Substitutions in a nanobody designed against flagellar assembly factor FliW

Target, FliW from Paenibacillus: MMQIQSQAYGLLEVEEEQIYSFEPGILGLTEIKQYALFPMKDTPFYVLHALQDQVSFILLPSHEVVENYSFRIPEDIISLMEISSPEDVGVMLIVNIQEENLYVNLMAPVLLAPHSRKGCQYVIKDQEFPIRHPLQVKEGK

Starting nanobody (VHH), numbered sequentially along the chain: QLQLVESGGGLVQAGGSMRLSCAASRNINAYIVGWHRQAPGKQRELVAKIVAGFPHYADSVKGRFTISRDNTKNTVYLQMNSLKVEDTAVYYCAAIYLFEGQEYWGQGTQVTVSS

Folding the sequences together gives this model.
């Protein structure tokens, strides 16, 4: 049992199965290699928090946003993350805020492999996905 | 500094309906916004919450209450149908900033359900 003192979220208790190794790392933060994944209670959101830093990300599973979000994972990433089949990988989207509105980056998902406890951010270059996909519900008028 | 003001409470007969409103002083898109209630002598409990169209409800209100929002008015609503005497409580609007745990609370609005 490990603890993270988060400036943003307070004291977080970490179980080993929540820890993911990120090699290479998240873009712009390649020196941070270990993160813990926490569900935000009663929401589809997750917090991905660095173990030894105050860096964190809000993640949303891709199926919560888009129905037909598919892409090819290169063999080097499959090997790195020890992925055996498509259902072995969780596809998560980083949630960003701009001018008080929420967006997700569909061009660069975060991939999580619970079996190997590995993660990475994969930039999709062979398909055109938006960097800023709005999260606002259309029925919210 | 986010301010939340609830309205719409009052007296209603069991089986009736009521709609609560929570007006926010600014855009709340990046907040988990919800309704809590506190009956006399009881602990405050979650009723419903929502962010970006993702709602969650307490088991005791599922199917009877609907949380929604109007993005143009920075307002969150709680539609309460098939009201029961046990729904009697002070209802509070609450907001938690998604990227930090800062909490904001309204003053509360009384809902009284008579049999």
């Amino acid at each position: 049992m490990m603890q993270i003192q988060s400036q943003a979220y307070g004291l977080l208790e970490v179980e080993e199965e929540q820890i993911y190794s990120f090699e290479p790392g998240i873009l712009g933060l390649t020196e941070i290699k270990q993160y813990a994944l926490f569900p935000m209670k009663d929401t589809p959101f997750y917090v991905l928090h660095a173990l030894q830093d105050q860096v964190s990300f809000i993640l949303l599973p891709s199926h919560e946003v888009v129905e037909n979000y598919s892409f090819r994972i290169p063999e080097d990433i499959i090997s790195l993350m020890e992925i055996s089949s498509p259902e072995d990988v969780g596809v998560m989207l980083i949630v960003n805020i701009q001018e008080e509105n929420l967006y997700v980056n569909l061009m660069a998902p975060v991939l999580l492999a619970p079996h190997s406890r590995k993660g990475c951010q994969y930039v999709i270059k062979d398909q055109e996905f938006p960097i800023r996909h709005p999260l606002q519900v259309k029925e919210g008028k | 500094q986010l301010q939340l003001v609830e309205s719409g409470g009052g007296l209603v007969q069991a089986g009736g309906s009521m709609r609560l409103s929570c007006a926010a002083s600014r855009n709340i898109n990046a907040y988990i916004v919800g309704w809590h209630r506190q009956a006399p002598g009881k602990q405050r409990e979650l009723v419903a919450k929502i962010v970006a169209g993702f709602p969650h409800y307490a088991d005791s209100v599922k199917g009877r209450f609907t949380i929604s929002r109007d993005n143009t008015k920075n307002t969150v609503y709680l539609q309460m149908n098939s009201l029961k005497v046990e729904d009697t409580a002070v209802y509070y609007c609450a907001a938690i900033y998604l990227f930090e745990g800062q909490e904001y609370w309204g003053q509360g609005t009384q809902v009284t359900v008579s049999s």

All structures, and every gain, loss or lack of change described here, were computed rather than measured.

(1) N29S shortened a side chain in CDR1 of the nanobody, where Asn29 formed a hydrogen bond with Asn101 of FliW. The predicted effect was strongly negative, and the starting design remained the parent sequence. The variant could not be placed reliably on the target, so no contacts were assigned to Ser29. Serine can also form hydrogen bonds, but its hydroxyl may have lacked the reach or geometry of the amide.

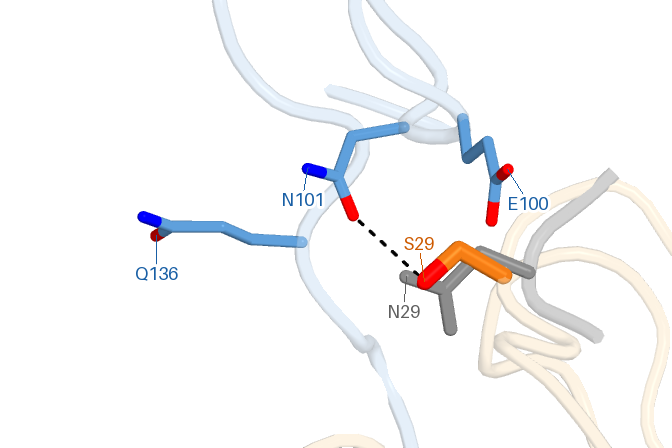
N29S is shown with FliW Glu100, Asn101 and Gln136, with the old side chain in gray, the new one in orange and target residues in blue. The close-ups each come from a single predicted structure, whose polar contacts are dashed; the text goes by what most predictions agree on, which may be fewer bonds.

(2) H56K replaced a CDR2 histidine that lay against target Asp42. The calculation heavily disfavored this substitution, and it was not kept. No dependable binding orientation emerged. Although lysine might seem a natural partner for aspartate, its long, flexible chain was possibly a poor substitute for the compact imidazole ring.

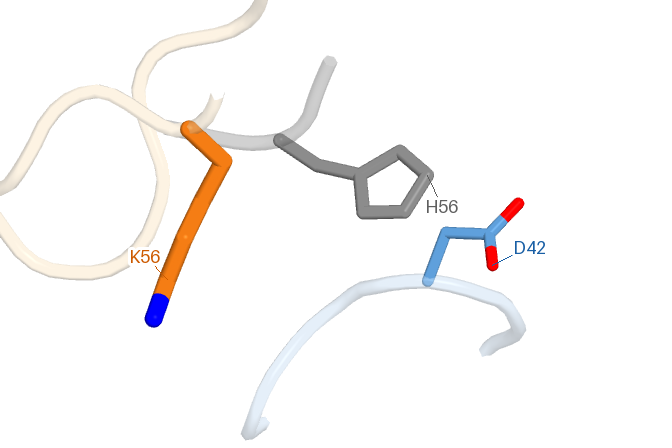
H56K is shown beside FliW Asp42.

(3) Y97L exchanged an aromatic residue for an aliphatic one in CDR3, where Tyr97 only grazed target Ile97. The substitution was expected to hurt considerably, and tyrosine was retained. The arrangement of the complex became uncertain, which so slight a contact did not explain. The ring may have supported the conformation of the loop carrying nanobody Leu98 and Phe99.

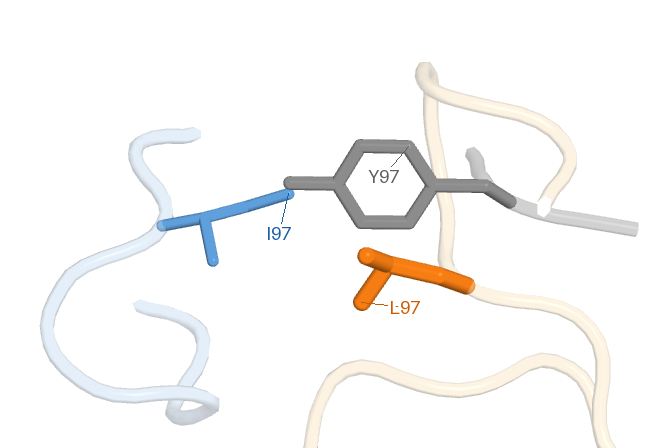
Y97L in the nanobody is shown with Ile97 of FliW.

(4) A52M enlarged CDR2 Ala52, whose methyl group rested against target Leu135. This variant was strongly disfavored by the calculation and was set aside. Its placement was too uncertain to define new contacts. Methionine preserved the nonpolar character of the position, so insufficient room for the longer side chain was a plausible cause.

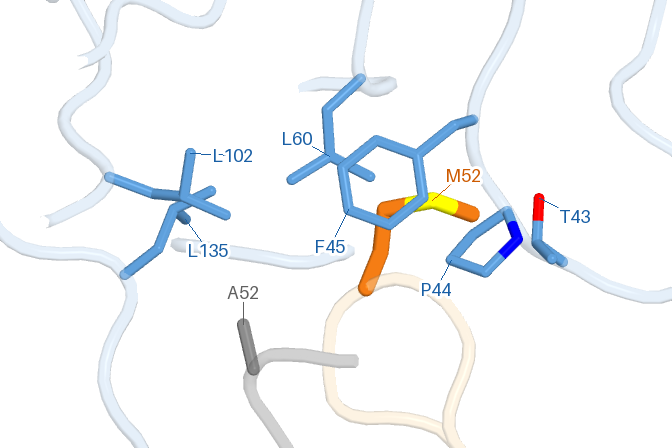
A52M is overlaid on the parent complex among FliW Thr43, Pro44, Phe45, Leu60, Leu102 and Leu135.

(5) N27Y introduced an aromatic ring in place of CDR1 Asn27, which contacted target Glu100. A large negative effect was predicted, and the parent sequence was unchanged. The variant had no well-defined binding mode. A bulky, rigid ring may have been difficult to accommodate beside this acidic loop residue of FliW.

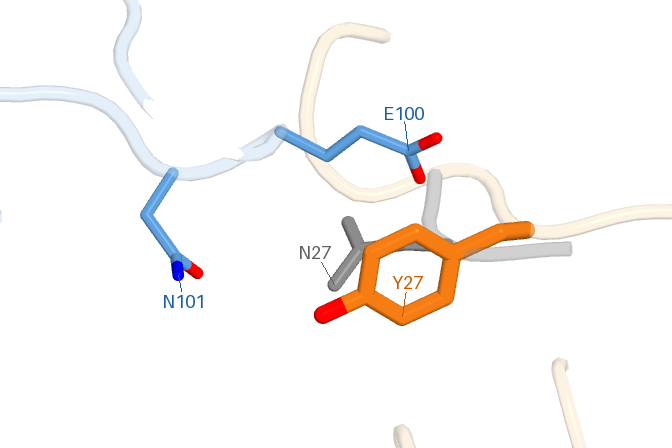
N27Y is shown near FliW Glu100 and Asn101.

(6) F99V reduced the size of CDR3 Phe99, which sat against a hydrophobic group of strand residues in the target: Ile58, Val95, Ile97 and Leu102. Valine was expected to hurt greatly and was not adopted. The resulting complex was unreliable. A short, β-branched side chain probably could not span the surface that the phenyl ring had covered.

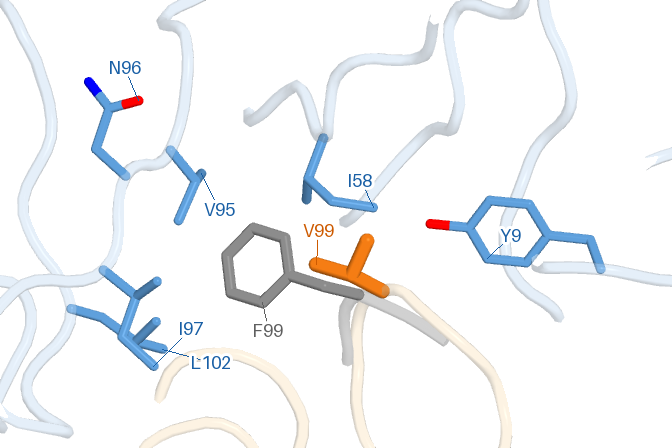
F99V is overlaid on the parent complex with FliW Tyr9, Ile58, Val95, Asn96, Ile97 and Leu102.

(7) F99M placed a flexible thioether chain at the same position, removing the ring that touched target Ile58, Val95, Ile97 and Leu102. The calculation disfavored it by a wide margin, so Phe99 stayed. Contacts for Met99 could not be established with confidence. Methionine is nonpolar and longer than valine, suggesting that the site needed a particular shape as well as hydrophobicity and reach.

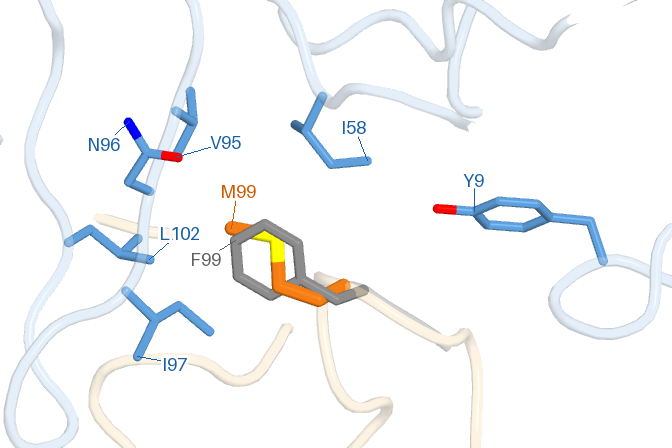
F99M is shown among FliW Tyr9, Ile58, Val95, Asn96, Ile97 and Leu102.

(8) F99R put a long, positively charged side chain where nanobody Phe99 met those four aliphatic target residues. The predicted effect was sharply negative, and the variant was dropped. No trustworthy model of the complex was obtained. Burying a guanidinium group against nonpolar side chains would probably cost its hydration without providing a compensating charge.

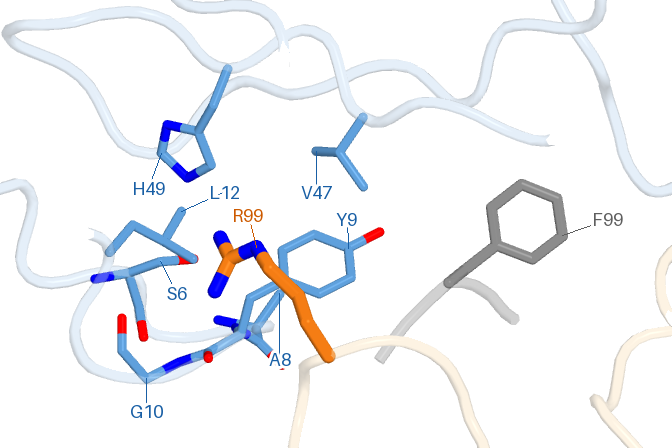
F99R is overlaid on the parent complex with FliW Ser6, Ala8, Tyr9, Gly10, Leu12, Val47 and His49.

(9) F54T substituted a small polar residue for CDR2 Phe54, which contacted target Pro44 and Phe45 in a loop and Glu64 in a helix. Threonine was strongly disfavored by the calculation, leaving the starting design as the parent sequence. The position of the nanobody on FliW was unresolved. Proline and phenylalanine both make good packing partners for an aromatic ring, and threonine presumably offered them too little nonpolar surface.

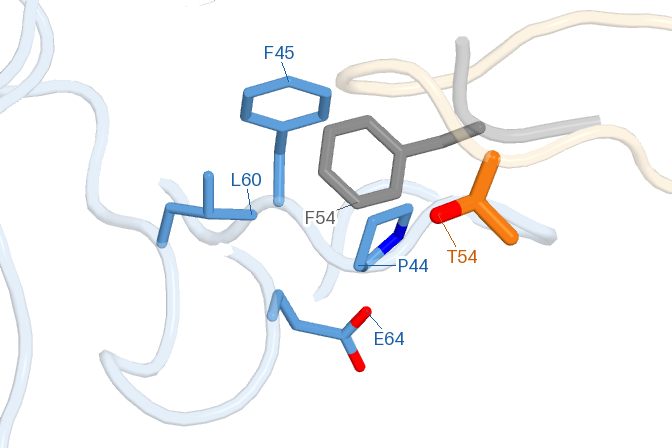
F54T is overlaid on the parent complex beside FliW Pro44, Phe45, Leu60 and Glu64.

(10) E100D removed one methylene group from the nanobody's Glu100, a CDR3 residue that lay against target Ala8. The predicted effect was positive, and this variant became the parent sequence. Asp100 made only marginal contact with target Ala8 and Tyr9, while Val51 in CDR2 gained a contact with target Thr43. The benefit was therefore unlikely to have come from direct packing by aspartate. The shorter side chain, with the same charge, may have altered the preferred shape of CDR3 or let the nanobody settle differently.

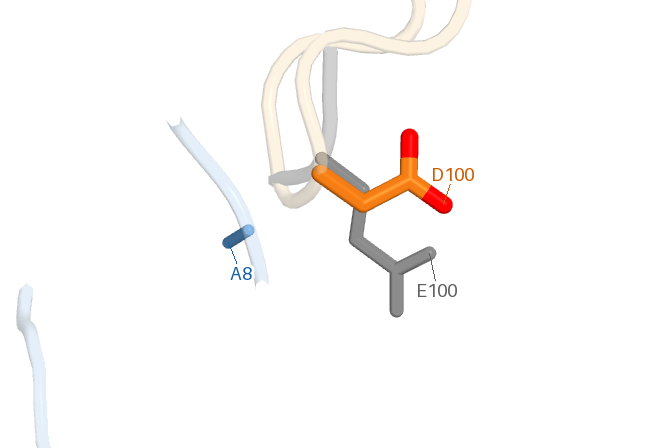
E100D in the nanobody is shown with FliW Ala8.

(11) P55T changed CDR2 Pro55, which had no persistent contact with FliW but lay between two nanobody residues that did, Phe54 and His56. The calculation favored the substitution, and E100D+P55T was carried forward as the parent sequence. Thr55 likewise made no consistent contact, so direct interactions did not account for the gain. Releasing the backbone restriction imposed by proline may have allowed its neighbors to sit more comfortably on the target.

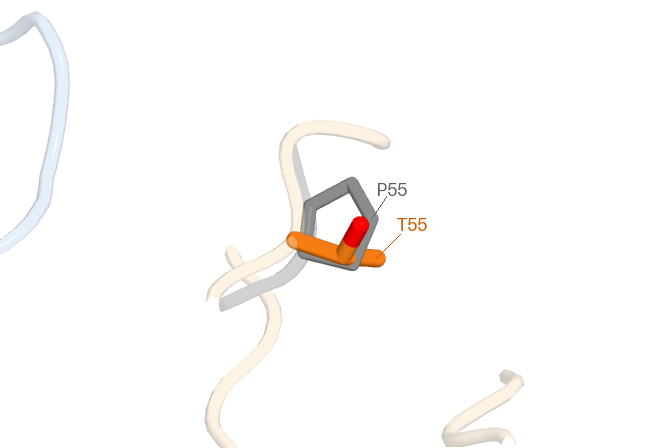
P55T is shown with no FliW residue near enough to be drawn.

(12) I32Q introduced an amide at CDR1 Ile32, which lightly touched target Met40 and Thr43. The predicted effect was essentially neutral, and the substitution was not carried forward. Gln32 brushed the same residues and target Lys41. Elsewhere, nanobody His56 gained a hydrogen bond to target Asp42, whereas nanobody Lys49 and Leu98 lost their packing against target Asp42 and Phe45, respectively. These changes may have offset one another, and the loose contact at position 32 was consistent with its tolerating either side chain.

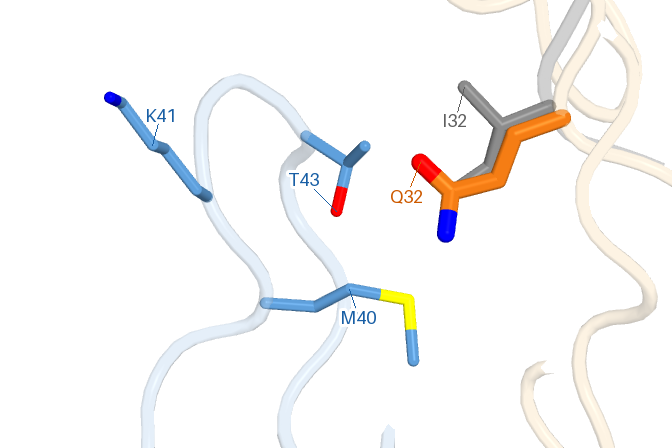
I32Q is shown alongside FliW Met40, Lys41 and Thr43.

(13) F99W enlarged the ring system of nanobody Phe99, which in the current parent sequence contacted target Ile58, Val95, Asn96, Ile97 and Leu102. Tryptophan was expected to hurt, though less severely than the earlier substitutions at this position, and was not retained. Trp99 reached all the same target residues, but the adjacent nanobody Leu98 lost contact with target Phe45. A flat aromatic group thus appeared to preserve the binding mode, while the extra bulk of the indole may have displaced its neighbor.

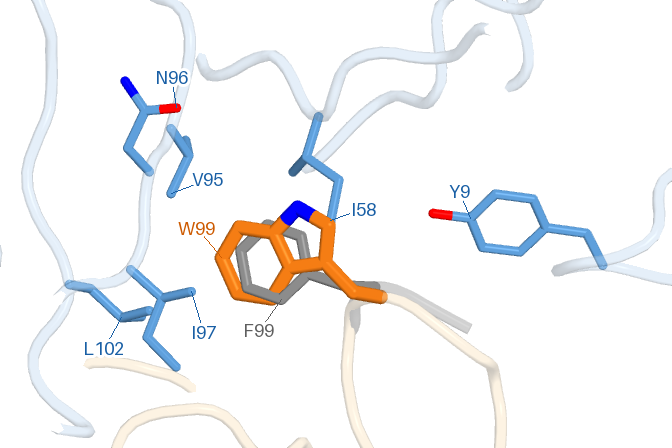
F99W is shown with FliW Tyr9, Ile58, Val95, Asn96, Ile97 and Leu102.

(14) N27R placed a positive charge in CDR1, where Asn27 touched target Glu100. The calculation neither favored nor disfavored it appreciably, and the parent sequence kept asparagine. Arg27 maintained the contact and added a salt bridge to that glutamate. The attraction may have been canceled by the costs of desolvating the charges and ordering a long side chain. Flexibility and complementary charge could explain why arginine was tolerated where tyrosine was not, although the two were tested in different parent sequences.

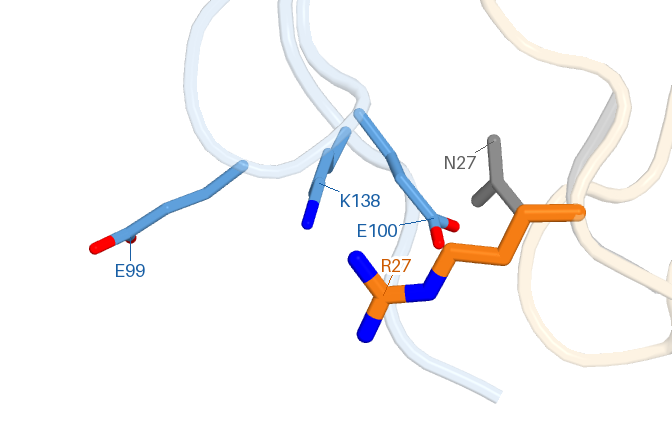
N27R is shown near FliW Glu99, Glu100 and Lys138.

(15) F99L put a branched aliphatic side chain in place of the CDR3 ring that contacted target Ile58, Val95, Asn96, Ile97 and Leu102. The predicted effect was large and negative, and Phe99 was kept. Of those partners, Leu99 retained only Ile97, although its backbone formed a hydrogen bond with target Tyr9. Nanobody Ala30 and Leu98 gained contacts with target Ile97 and Leu102, respectively. This rearrangement apparently could not replace the broad coverage of the phenyl ring, in keeping with the results for valine and methionine.

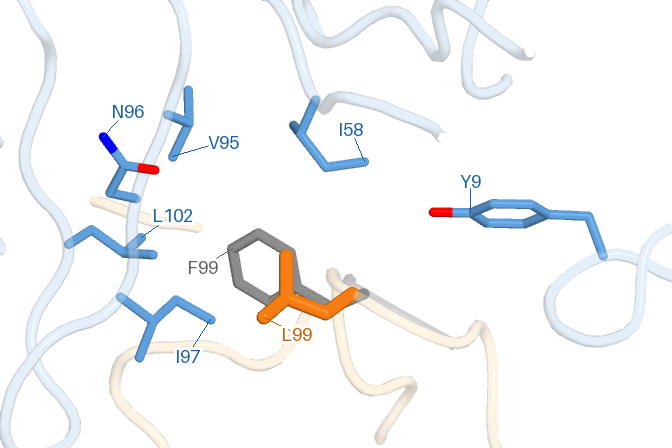
F99L is shown amid FliW Tyr9, Ile58, Val95, Asn96, Ile97 and Leu102.

The highest-ranked variant in the series was E100D+P55T. The calculation strongly favored it over the starting design, and its interface was predicted with confidence.

Final nanobody sequence: QLQLVESGGGLVQAGGSMRLSCAASRNINAYIVGWHRQAPGKQRELVAKIVAGFTHYADSVKGRFTISRDNTKNTVYLQMNSLKVEDTAVYYCAAIYLFDGQEYWGQGTQVTVSS

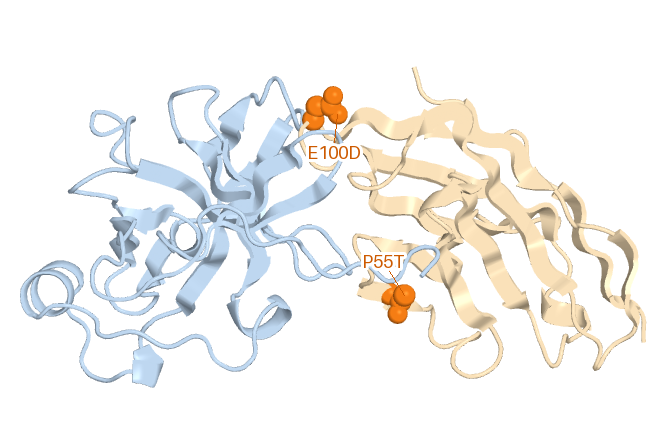
The whole final complex is shown with FliW in pale blue, the nanobody in pale orange and the side chains introduced by E100D+P55T as orange spheres.

Taken together, the predictions favored a binder that presented two aromatic side chains to FliW. In CDR3, Phe99 covered target Ile58, Val95, Asn96, Ile97 and Leu102, and was preferred to every aliphatic, charged or larger aromatic replacement tested. In CDR2, Phe54 lay against target Pro44, Phe45, Leu60 and Glu64. Further packing in the final model joined nanobody Leu98 to target Met40 and Phe45, Val51 to target Thr43 and Phe45, and Ala30 to target Leu102, although these three positions were not varied.

Around these nonpolar contacts, the predictions favored keeping particular polar side chains: nanobody Asn29, hydrogen-bonded to target Asn101 and the backbone of target Glu100, and nanobody His56 against target Asp42. Additional modelled hydrogen bonds, untested by substitution, linked nanobody Lys49 to the backbone of target Lys41, the nanobody Leu98 backbone to target Tyr9, and the backbones of framework Arg69 and target Gly140.

At nanobody positions with little or no direct contact, the calculation preferred Thr55 to proline, Asp100 to glutamate and Tyr97 to leucine. Gln32 and Arg27 were tolerated without predicted benefit, even though the latter added a salt bridge. The changes to avoid, according to these predictions, were replacing either interface phenylalanine, shortening Asn29 to serine, exchanging His56 for lysine or Tyr97 for leucine, and adding the bulk of methionine at position 52 or tyrosine at position 27.